The antitoxin MqsA, a bacterial transcriptional regulator, poses a problem of mixed chemistry. At this site, loops carrying acidic side chains and cysteines lie beside exposed leucine, valine and methionine, a strand backbone and a largely polar helix. A binder has to cover the nonpolar groups without stranding the charges and hydrogen-bonding groups among them.

Target sequence: MSKHPVMCDLCEEGTLEQKQGVNTVTYKSVRRELRADYCECDTCGVEMTLPQQSRDNKRRMVAFKKEVDGLLTGAEVKALRERLDLKQSDAAKVFGGGVVAFSKYESDDVTQSEAMDKLMRVADRFPNVYQELRVEAGLSASCAVVADNAISNDEIN

Starting design, a 76-residue minibinder: SNVEVRVRQEGDRLIVEISAPERPIKVRVEVVRLLRPIAVRLGEEIKAILVRLINKEPTSRKRLRVSQYGVEIRRL

Co-folded model of the target and the binder:
């Protein structure tokens, strides 16, 4: 809800005021202005970041690099998983990775491998591929996926 | 006064320790995966923080965690 005052850890006298700035970054020759969260002490004037602000700044950078590298961003990975009606732990069984891997991909804490990214895209586009991966992971077959595959095959001819 | 600054690297972290003759003042700076140009800019920010810390004559130790995503300051 509303934030209570946070005392400045440097001077131990002032109160931290939350601020938003912009950092211009370059990655593989692509320039982008990214929001940068920070605090400024109203007494000593130090500019610092709270741990959550640093985490959010990092997540924005990771998402930007994913875009430049042609990878799904965390939001896109989440949308893909939800389209497949998978919870995060089951997505790890279907696509690989550890139990918490998809939480980290979806928050942009970690970048998925190029191979996993391609596998997710292929499974999202082709229901029969997804169905096979699902069975190999020990999950039940989806009736909706089977029906879509049958419809698609008739249309392709 | 006489402030001693020691800097060492531990893996991908930069540890900065500051002490004075009468009382050790320890500031721990952790630098994680900095690009060279960013490290120069953060170096100036760290210098400004250290100047403010010294001018306040601190009675507590501080830990700075520095990265391209921000500077975190904590009391020890």
């Amino acid at each position: 809800m509303s934030k209570h005052p946070v005392m400045c850890d440097l001077c131990e006298e002032g109160t931290l005021e939350q601020k938003q700035g912009v950092n211009t970054v370059t990655y593989k020759s692509v320039r982008r202005e990214l929001r940068a969260d920070y605090c400024e002490c109203d007494t000593c004037g130090v500019e610092m970041t709270l741990p959550q602000q640093s985490r959010d700044n990092k997540r924005r950078m990771v998402a930007f690099k994913k875009e430049v590298d042609g990878l799904l961003t965390g939001a896109e990975v989440k949308a893909l998983r939800e389209r497949l009606d998978l919870k995060q732990s089951d997505a790890a069984k279907v696509f690989g990775g550890g139990v918490v891997a998809f939480s980290k991909y979806e928050s942009d804490d970690v970048t998925q491998s190029e191979a996993m990214d391609k596998l997710m895209r292929v499974a999202d586009r082709f229901p029969n591929v997804y169905q096979e991966l699902r069975v190999e992971a020990g999950l039940s077959a989806s009736c909706a996926v089977v029906a879509d595959n049958a419809i698609s095959n008739d249309e392709i001819n | 006064s006489n402030v001693e600054v020691r800097v060492r690297q531990e893996g991908d972290r930069l540890i900065v320790e500051i002490s004075a003759p009468e009382r050790p003042i320890k500031v721990r700076v952790e630098v994680v995966r900095l690009l060279r140009p960013i490290a120069v800019r953060l170096g100036e920010e760290i210098k400004a923080i250290l100047v403010r810390l010294i001018n306040k004559e601190p009675t507590s130790r501080k830990r700075l965690r520095v990265s391209q995503y921000g500077v975190e300051i904590r009391r020890l």

Nothing was measured in the laboratory; all structures and effects on binding were predicted by a model.

The starting design served as the current lead, and each new design was made from the current lead and compared with it. Design 1 combined Y69N and V71M. In a binder loop, Tyr69 had rested against target helix residues Ser54, Asn57, Lys58 and Met61, with a backbone hydrogen bond to Asn57. The binder's Val71 had paired its strand backbone with the target's Thr49. The design ranked worse, and its position on the target was uncertain. The smaller, polar asparagine may have covered the helix less well, although its effect could not be separated from the methionine's.

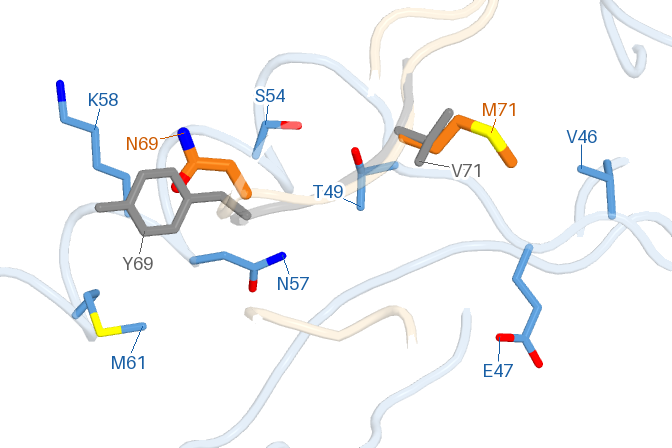
Y69N and V71M near target Thr49, Asn57 and Met61, with old side chains in gray, new ones in orange and target residues in blue. Here and below, any dashes link polar atoms that lie close in one sampled model; the discussion ignores those that don't recur across predictions.

Design 2 carried K62R and Y69K, again replacing the tyrosine on the target helix. The binder's strand residue Lys62 had formed a salt bridge with target Glu12, touched Leu10 and hydrogen-bonded to the backbone of Asp9. This pair was predicted to bind far worse, with no reliable placement. A lysine near target Lys58 could have been repelled, and the broader arginine might have fitted the acidic loop poorly.

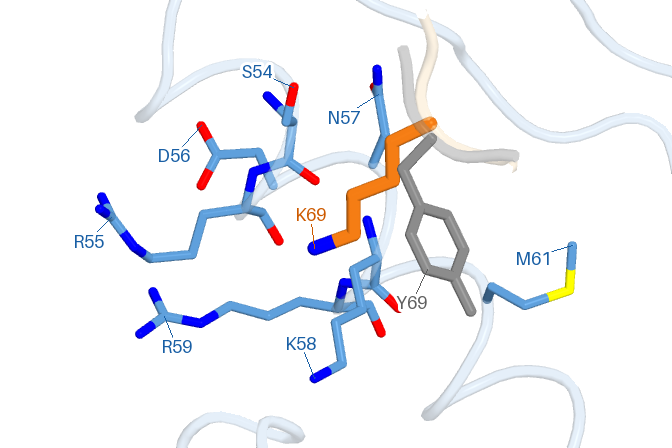
Y69K, overlaid on the current lead's pose, near target Asn57, Lys58 and Met61.

Y69T and V71R, in design 3, changed the same helix contact and the residue paired with target Thr49. Together they were computed to be highly unfavorable. No dependable contacts emerged, but arginine lacks the branching near the backbone that suits valine to a strand, and it may have disturbed the pairing.

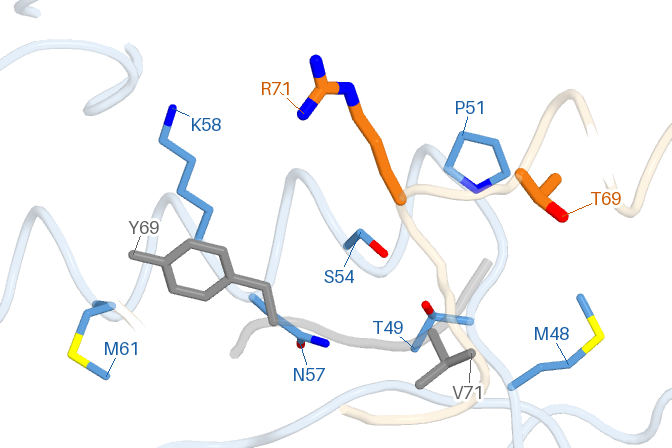
Y69T and V71R, overlaid on the current lead's pose, near target Thr49, Ser54 and Asn57.

Design 4 altered two nonpolar strand residues with L53F and I73V. The binder's Leu53 had touched target Leu10, while its Ile73 had lain against target Asp9, Leu10 and Met48. The substitutions were expected to reduce affinity, and the complex was poorly defined. Enlarging one side chain while shortening the other may have spoiled their fit around Leu10.

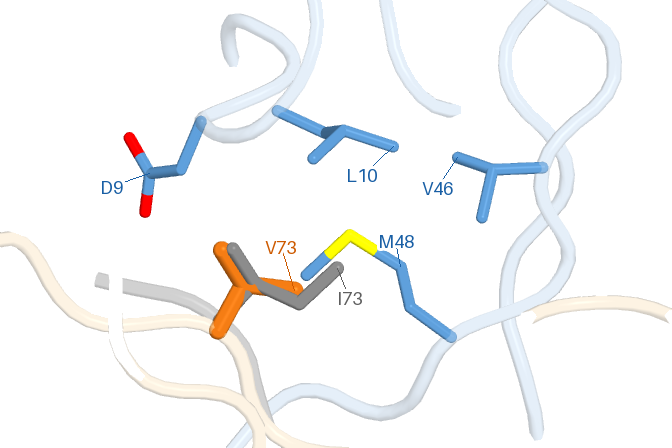
I73V beside target Asp9, Leu10, Val46 and Met48.

In design 5, Y69I replaced the ring on the target helix and V71R replaced the valine opposite target Thr49. It ranked far worse and could not be placed with confidence. Sharing V71R with design 3 cast suspicion on the arginine, though that substitution was never tested alone.

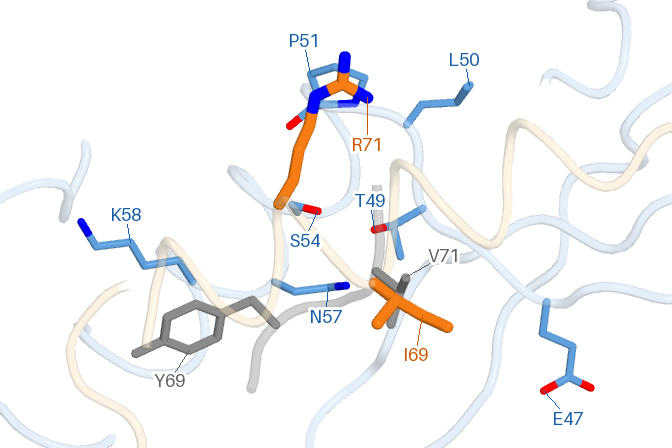
Y69I and V71R, overlaid on the current lead's pose, near target Thr49, Ser54 and Lys58.

Design 6 paired R52I with V71I, another change opposite target Thr49. From its strand, the binder's Arg52 had lain across target Leu10 and Val46 and hydrogen-bonded to the backbone of Cys44. The design was predicted to bind better and became the current lead, so both substitutions were carried forward. Ile52 gave up the hydrogen bond but packed against all three of those target residues. Ile71 kept the backbone bonds to Thr49, while the binder's Ile73 lost contact with target Asp9. Isoleucine plausibly suited the nonpolar patch better than a charged arginine, and at position 71 it preserved valine's preference for strands. Either change could have supplied the gain.

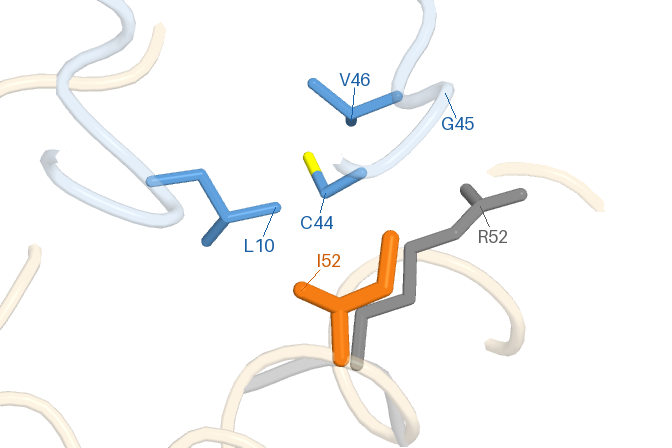
R52I beside target Leu10, Cys44 and Val46.

Y69F and E72R made up design 7. The first removed the hydroxyl from the tyrosine on the target helix. The second replaced the binder's strand residue Glu72, which had touched target Pro51 and hydrogen-bonded to Ser54. The result was expected to be a much weaker binder and had no well-defined pose. Reversing the charge may have cost the serine bond, though a role for the hydroxyl was not excluded.

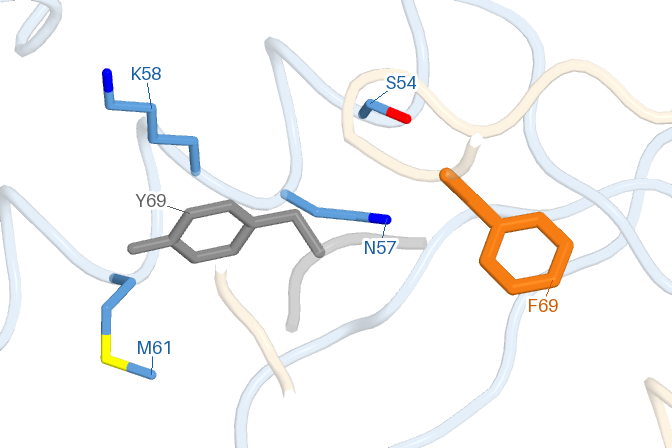
Y69F, overlaid on the current lead's pose, near target Ser54, Asn57, Lys58 and Met61.

Design 8 introduced K62Q and R75E. The binder's Lys62 and Arg75, both on strands, had formed salt bridges with target Glu12 and Asp9, respectively. These substitutions were expected to reduce affinity sharply. No trustworthy arrangement was found, but electrostatics offered a likely reason: two positive charges facing an acidic loop had become a neutral group and a negative one.

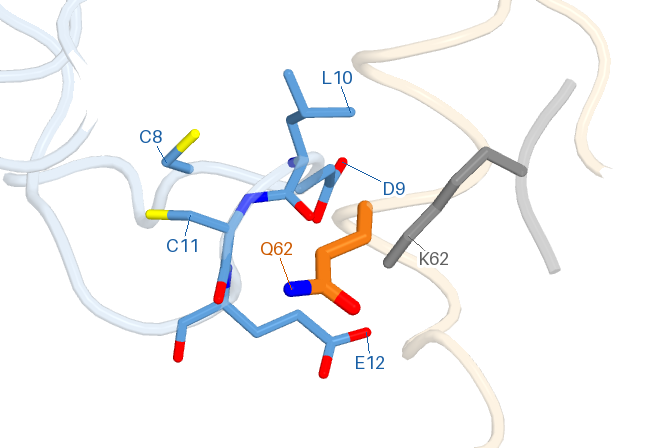
K62Q, overlaid on the current lead's pose, near target Asp9, Leu10 and Glu12.

Design 9 combined T59R and I73V. The binder's strand residue Thr59 had only grazed target Glu12, whereas Ile73 had packed against target Leu10 and Met48. It ranked worse. Arg59 also just brushed Glu12, forming no salt bridge, and Val73 kept both contacts and added target Asp9. The contacts did not explain the decline, although valine may have filled the space less snugly.

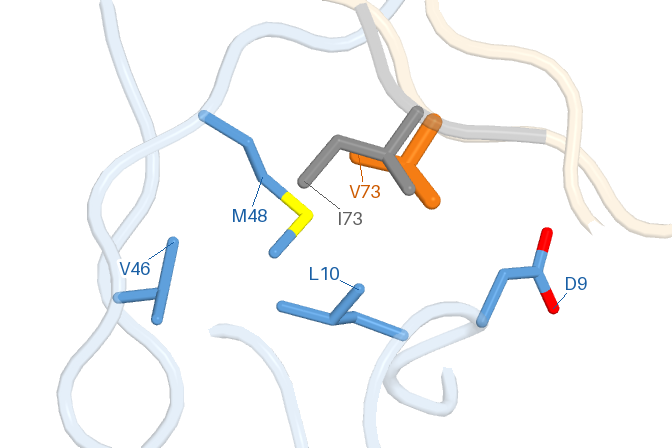
I73V among target Asp9, Leu10 and Met48.

G70N and I71T changed adjacent strand positions in design 10. The binder's Gly70 had made glancing contact with target Thr49 and Ser54, next to the backbone bonds of Ile71. The pair was computed to be strongly unfavorable, leaving the binding mode unresolved. There may have been little room for a side chain at position 70, and threonine also made position 71 more polar.

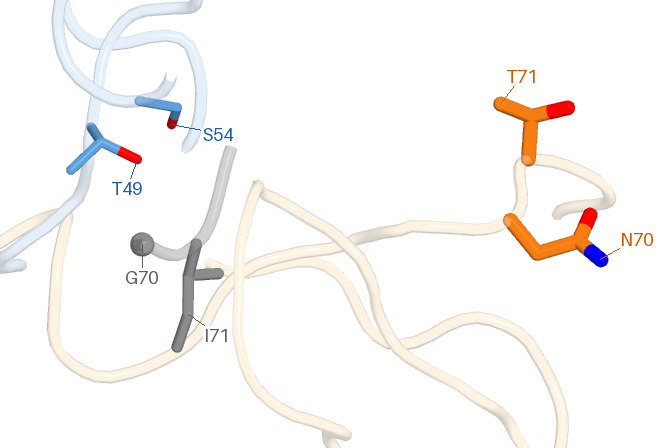
G70N and I71T, overlaid on the current lead's pose, near target Thr49 and Ser54.

Design 11 used G70T and E72F, replacing that lightly touching glycine and the glutamate bonded to target Ser54. Predicted binding was far worse, and no clear pose emerged. Phenylalanine's side chain cannot make the glutamate's hydrogen bond, and threonine may have crowded the strand pairing.

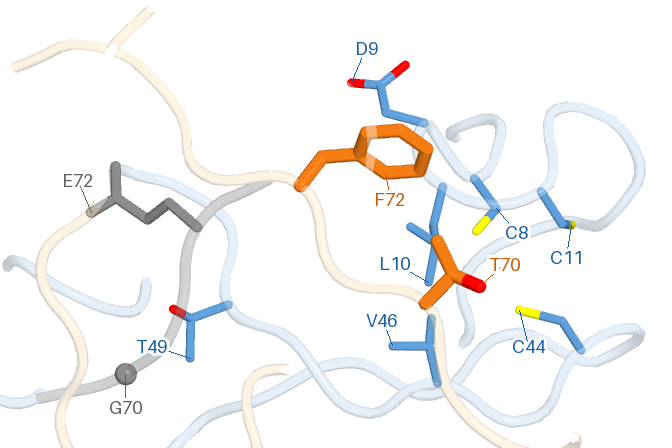
G70T and E72F, overlaid on the current lead's pose, with target Leu10, Val46 and Thr49.

In design 12, L53I reshaped a side chain that had touched target Leu10, and E72L replaced the partner of target Ser54. This design ranked far worse, with its contacts uncertain. Like arginine and phenylalanine before it, leucine removed the carboxylate at position 72, suggesting that this group mattered, although each case included a second substitution.

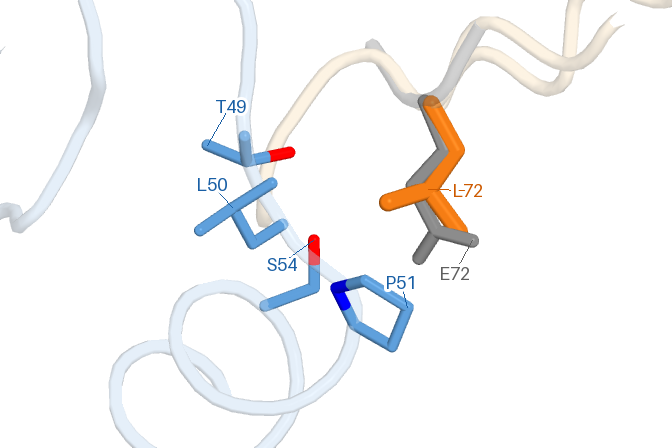
E72L near target Thr49, Pro51 and Ser54.

Design 13 brought together Y69F, on the target helix, and G70R, where glycine had skimmed target Thr49 and Ser54. A much weaker binder was expected, and the model could not settle its position. Asparagine, threonine and arginine at position 70 had all accompanied large losses, consistent with a need for glycine's small size or backbone freedom.

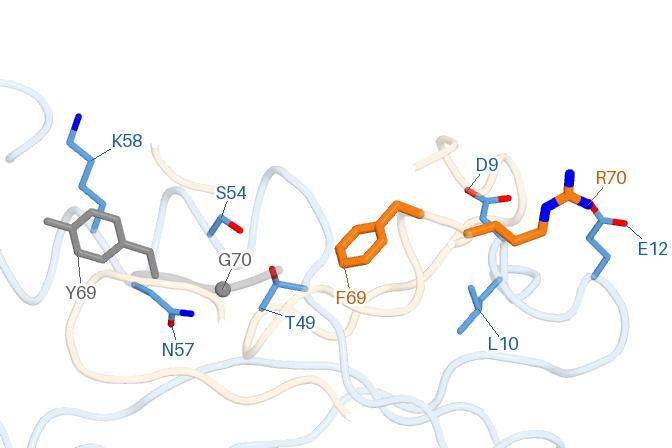
Y69F and G70R, overlaid on the current lead's pose, with target Thr49, Ser54 and Asn57.

I52V and R75E formed design 14. The binder's Ile52 had covered target Leu10, Cys44 and Val46, and Arg75 had touched target Glu12 while forming its salt bridge with Asp9. The combination was computed to be very unfavorable and gave no reliable complex. As in design 8, the acidic loop probably repelled Glu75, and the shorter valine may have added to the loss.

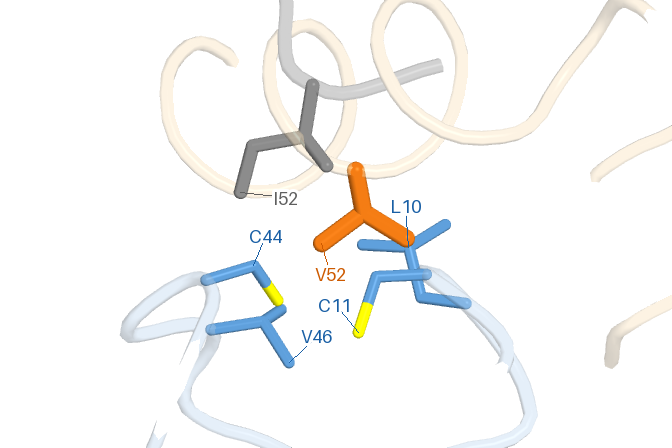
I52V, overlaid on the current lead's pose, near target Leu10, Cys44 and Val46.

Design 15 carried L53P and R75M, at positions that had contacted target Leu10 and the acidic Asp9 and Glu12, respectively. It was predicted to bind far worse, without a credible placement. Proline removes a backbone hydrogen-bond donor and may have distorted the strand, while methionine could not maintain the salt bridge.

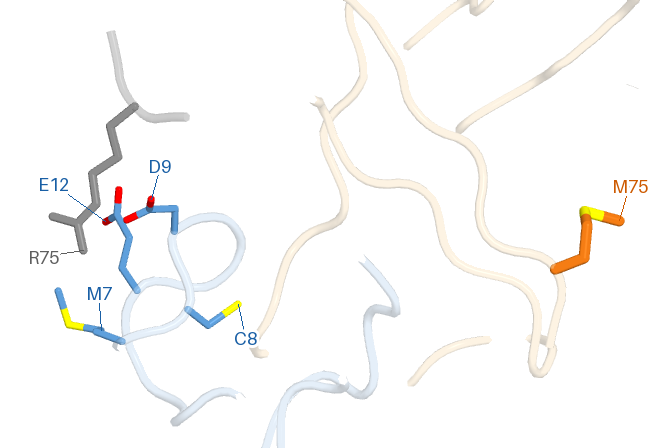
R75M, overlaid on the current lead's pose, near target Asp9 and Glu12.

Design 16 combined R36Y and Y69T. Arg36, in the binder's helix, had made no consistent target contact, while Tyr69 had covered target Ser54, Asn57, Lys58 and Met61. The pair was expected to enhance affinity greatly, and both substitutions were kept. Thr69 lost the Ser54 contact but retained the other three and the backbone bond to Asn57. Tyr36 only brushed target Asn23.

The binder as a whole also shifted. Its Arg23 gained a salt bridge with target Glu13 and a hydrogen bond to the backbone of Cys11, which the binder's Ile25 now touched. Meanwhile its Ile49 left target Leu10 and Val46, and its Ile52 left Leu10. The gain may have come from this repositioning more than from either new side chain's own contacts. Y69T had also appeared in design 3, which ranked far worse, so the accompanying residues evidently mattered, and neither substitution could take sole credit.

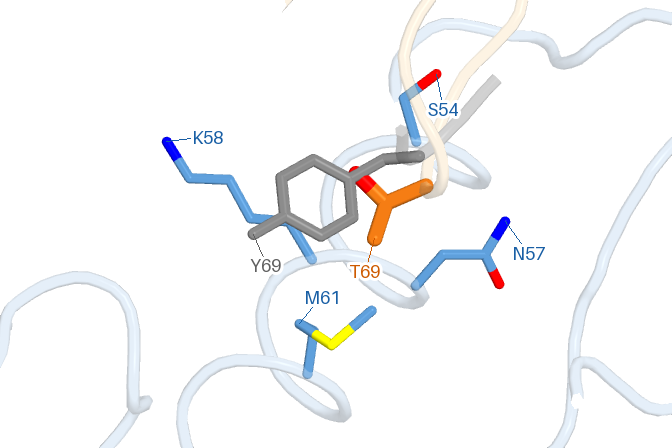
Y69T beside target Ser54, Asn57, Lys58 and Met61.

Design 16 was the best overall. Carrying R36Y, R52I, Y69T and V71I, it ranked far better than the start and had a confidently predicted interface.

Final sequence: SNVEVRVRQEGDRLIVEISAPERPIKVRVEVVRLLYPIAVRLGEEIKAILVILINKEPTSRKRLRVSQTGIEIRRL

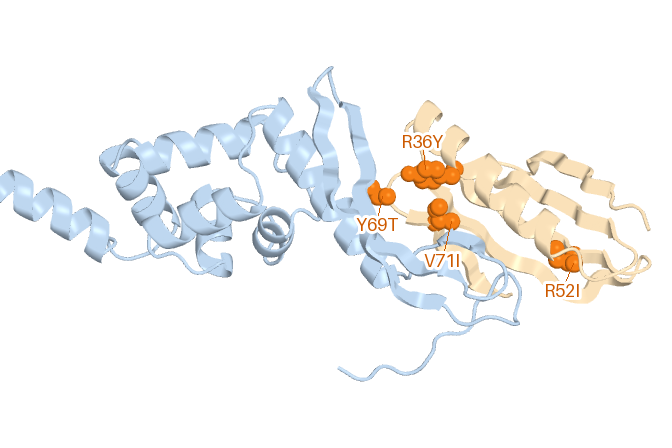
The final complex, with the target in pale blue, the binder in pale orange and side chains that differ from the start as orange spheres.

The predictions favored a binder that met the target's acidic loop with positive side chains: Lys62 at target Glu12, Arg23 at Glu13, and Arg75 beside Asp9 and Glu12. They also favored branched nonpolar cover nearby. In the final pose, the binder's helix residues Val29 and Val32 shared target Val46, Val32 and Ile73 covered target Leu10, and Ile71 and Ile73 met target Met48. A strand-forming residue at binder position 71 held the backbone pairing with target Thr49, flanked by Gly70 and by Glu72, which hydrogen-bonded to target Ser54. Binder position 69 kept its hold on the target helix without needing an aromatic ring in that pose.

Because substitutions always came in pairs, the cautions remained inferences. The predictions argued against negative or lost positive charge facing the acidic loop, a side chain at binder position 70, arginine or threonine at 71, loss of the carboxylate at 72, a shorter residue at 73, and proline within a strand.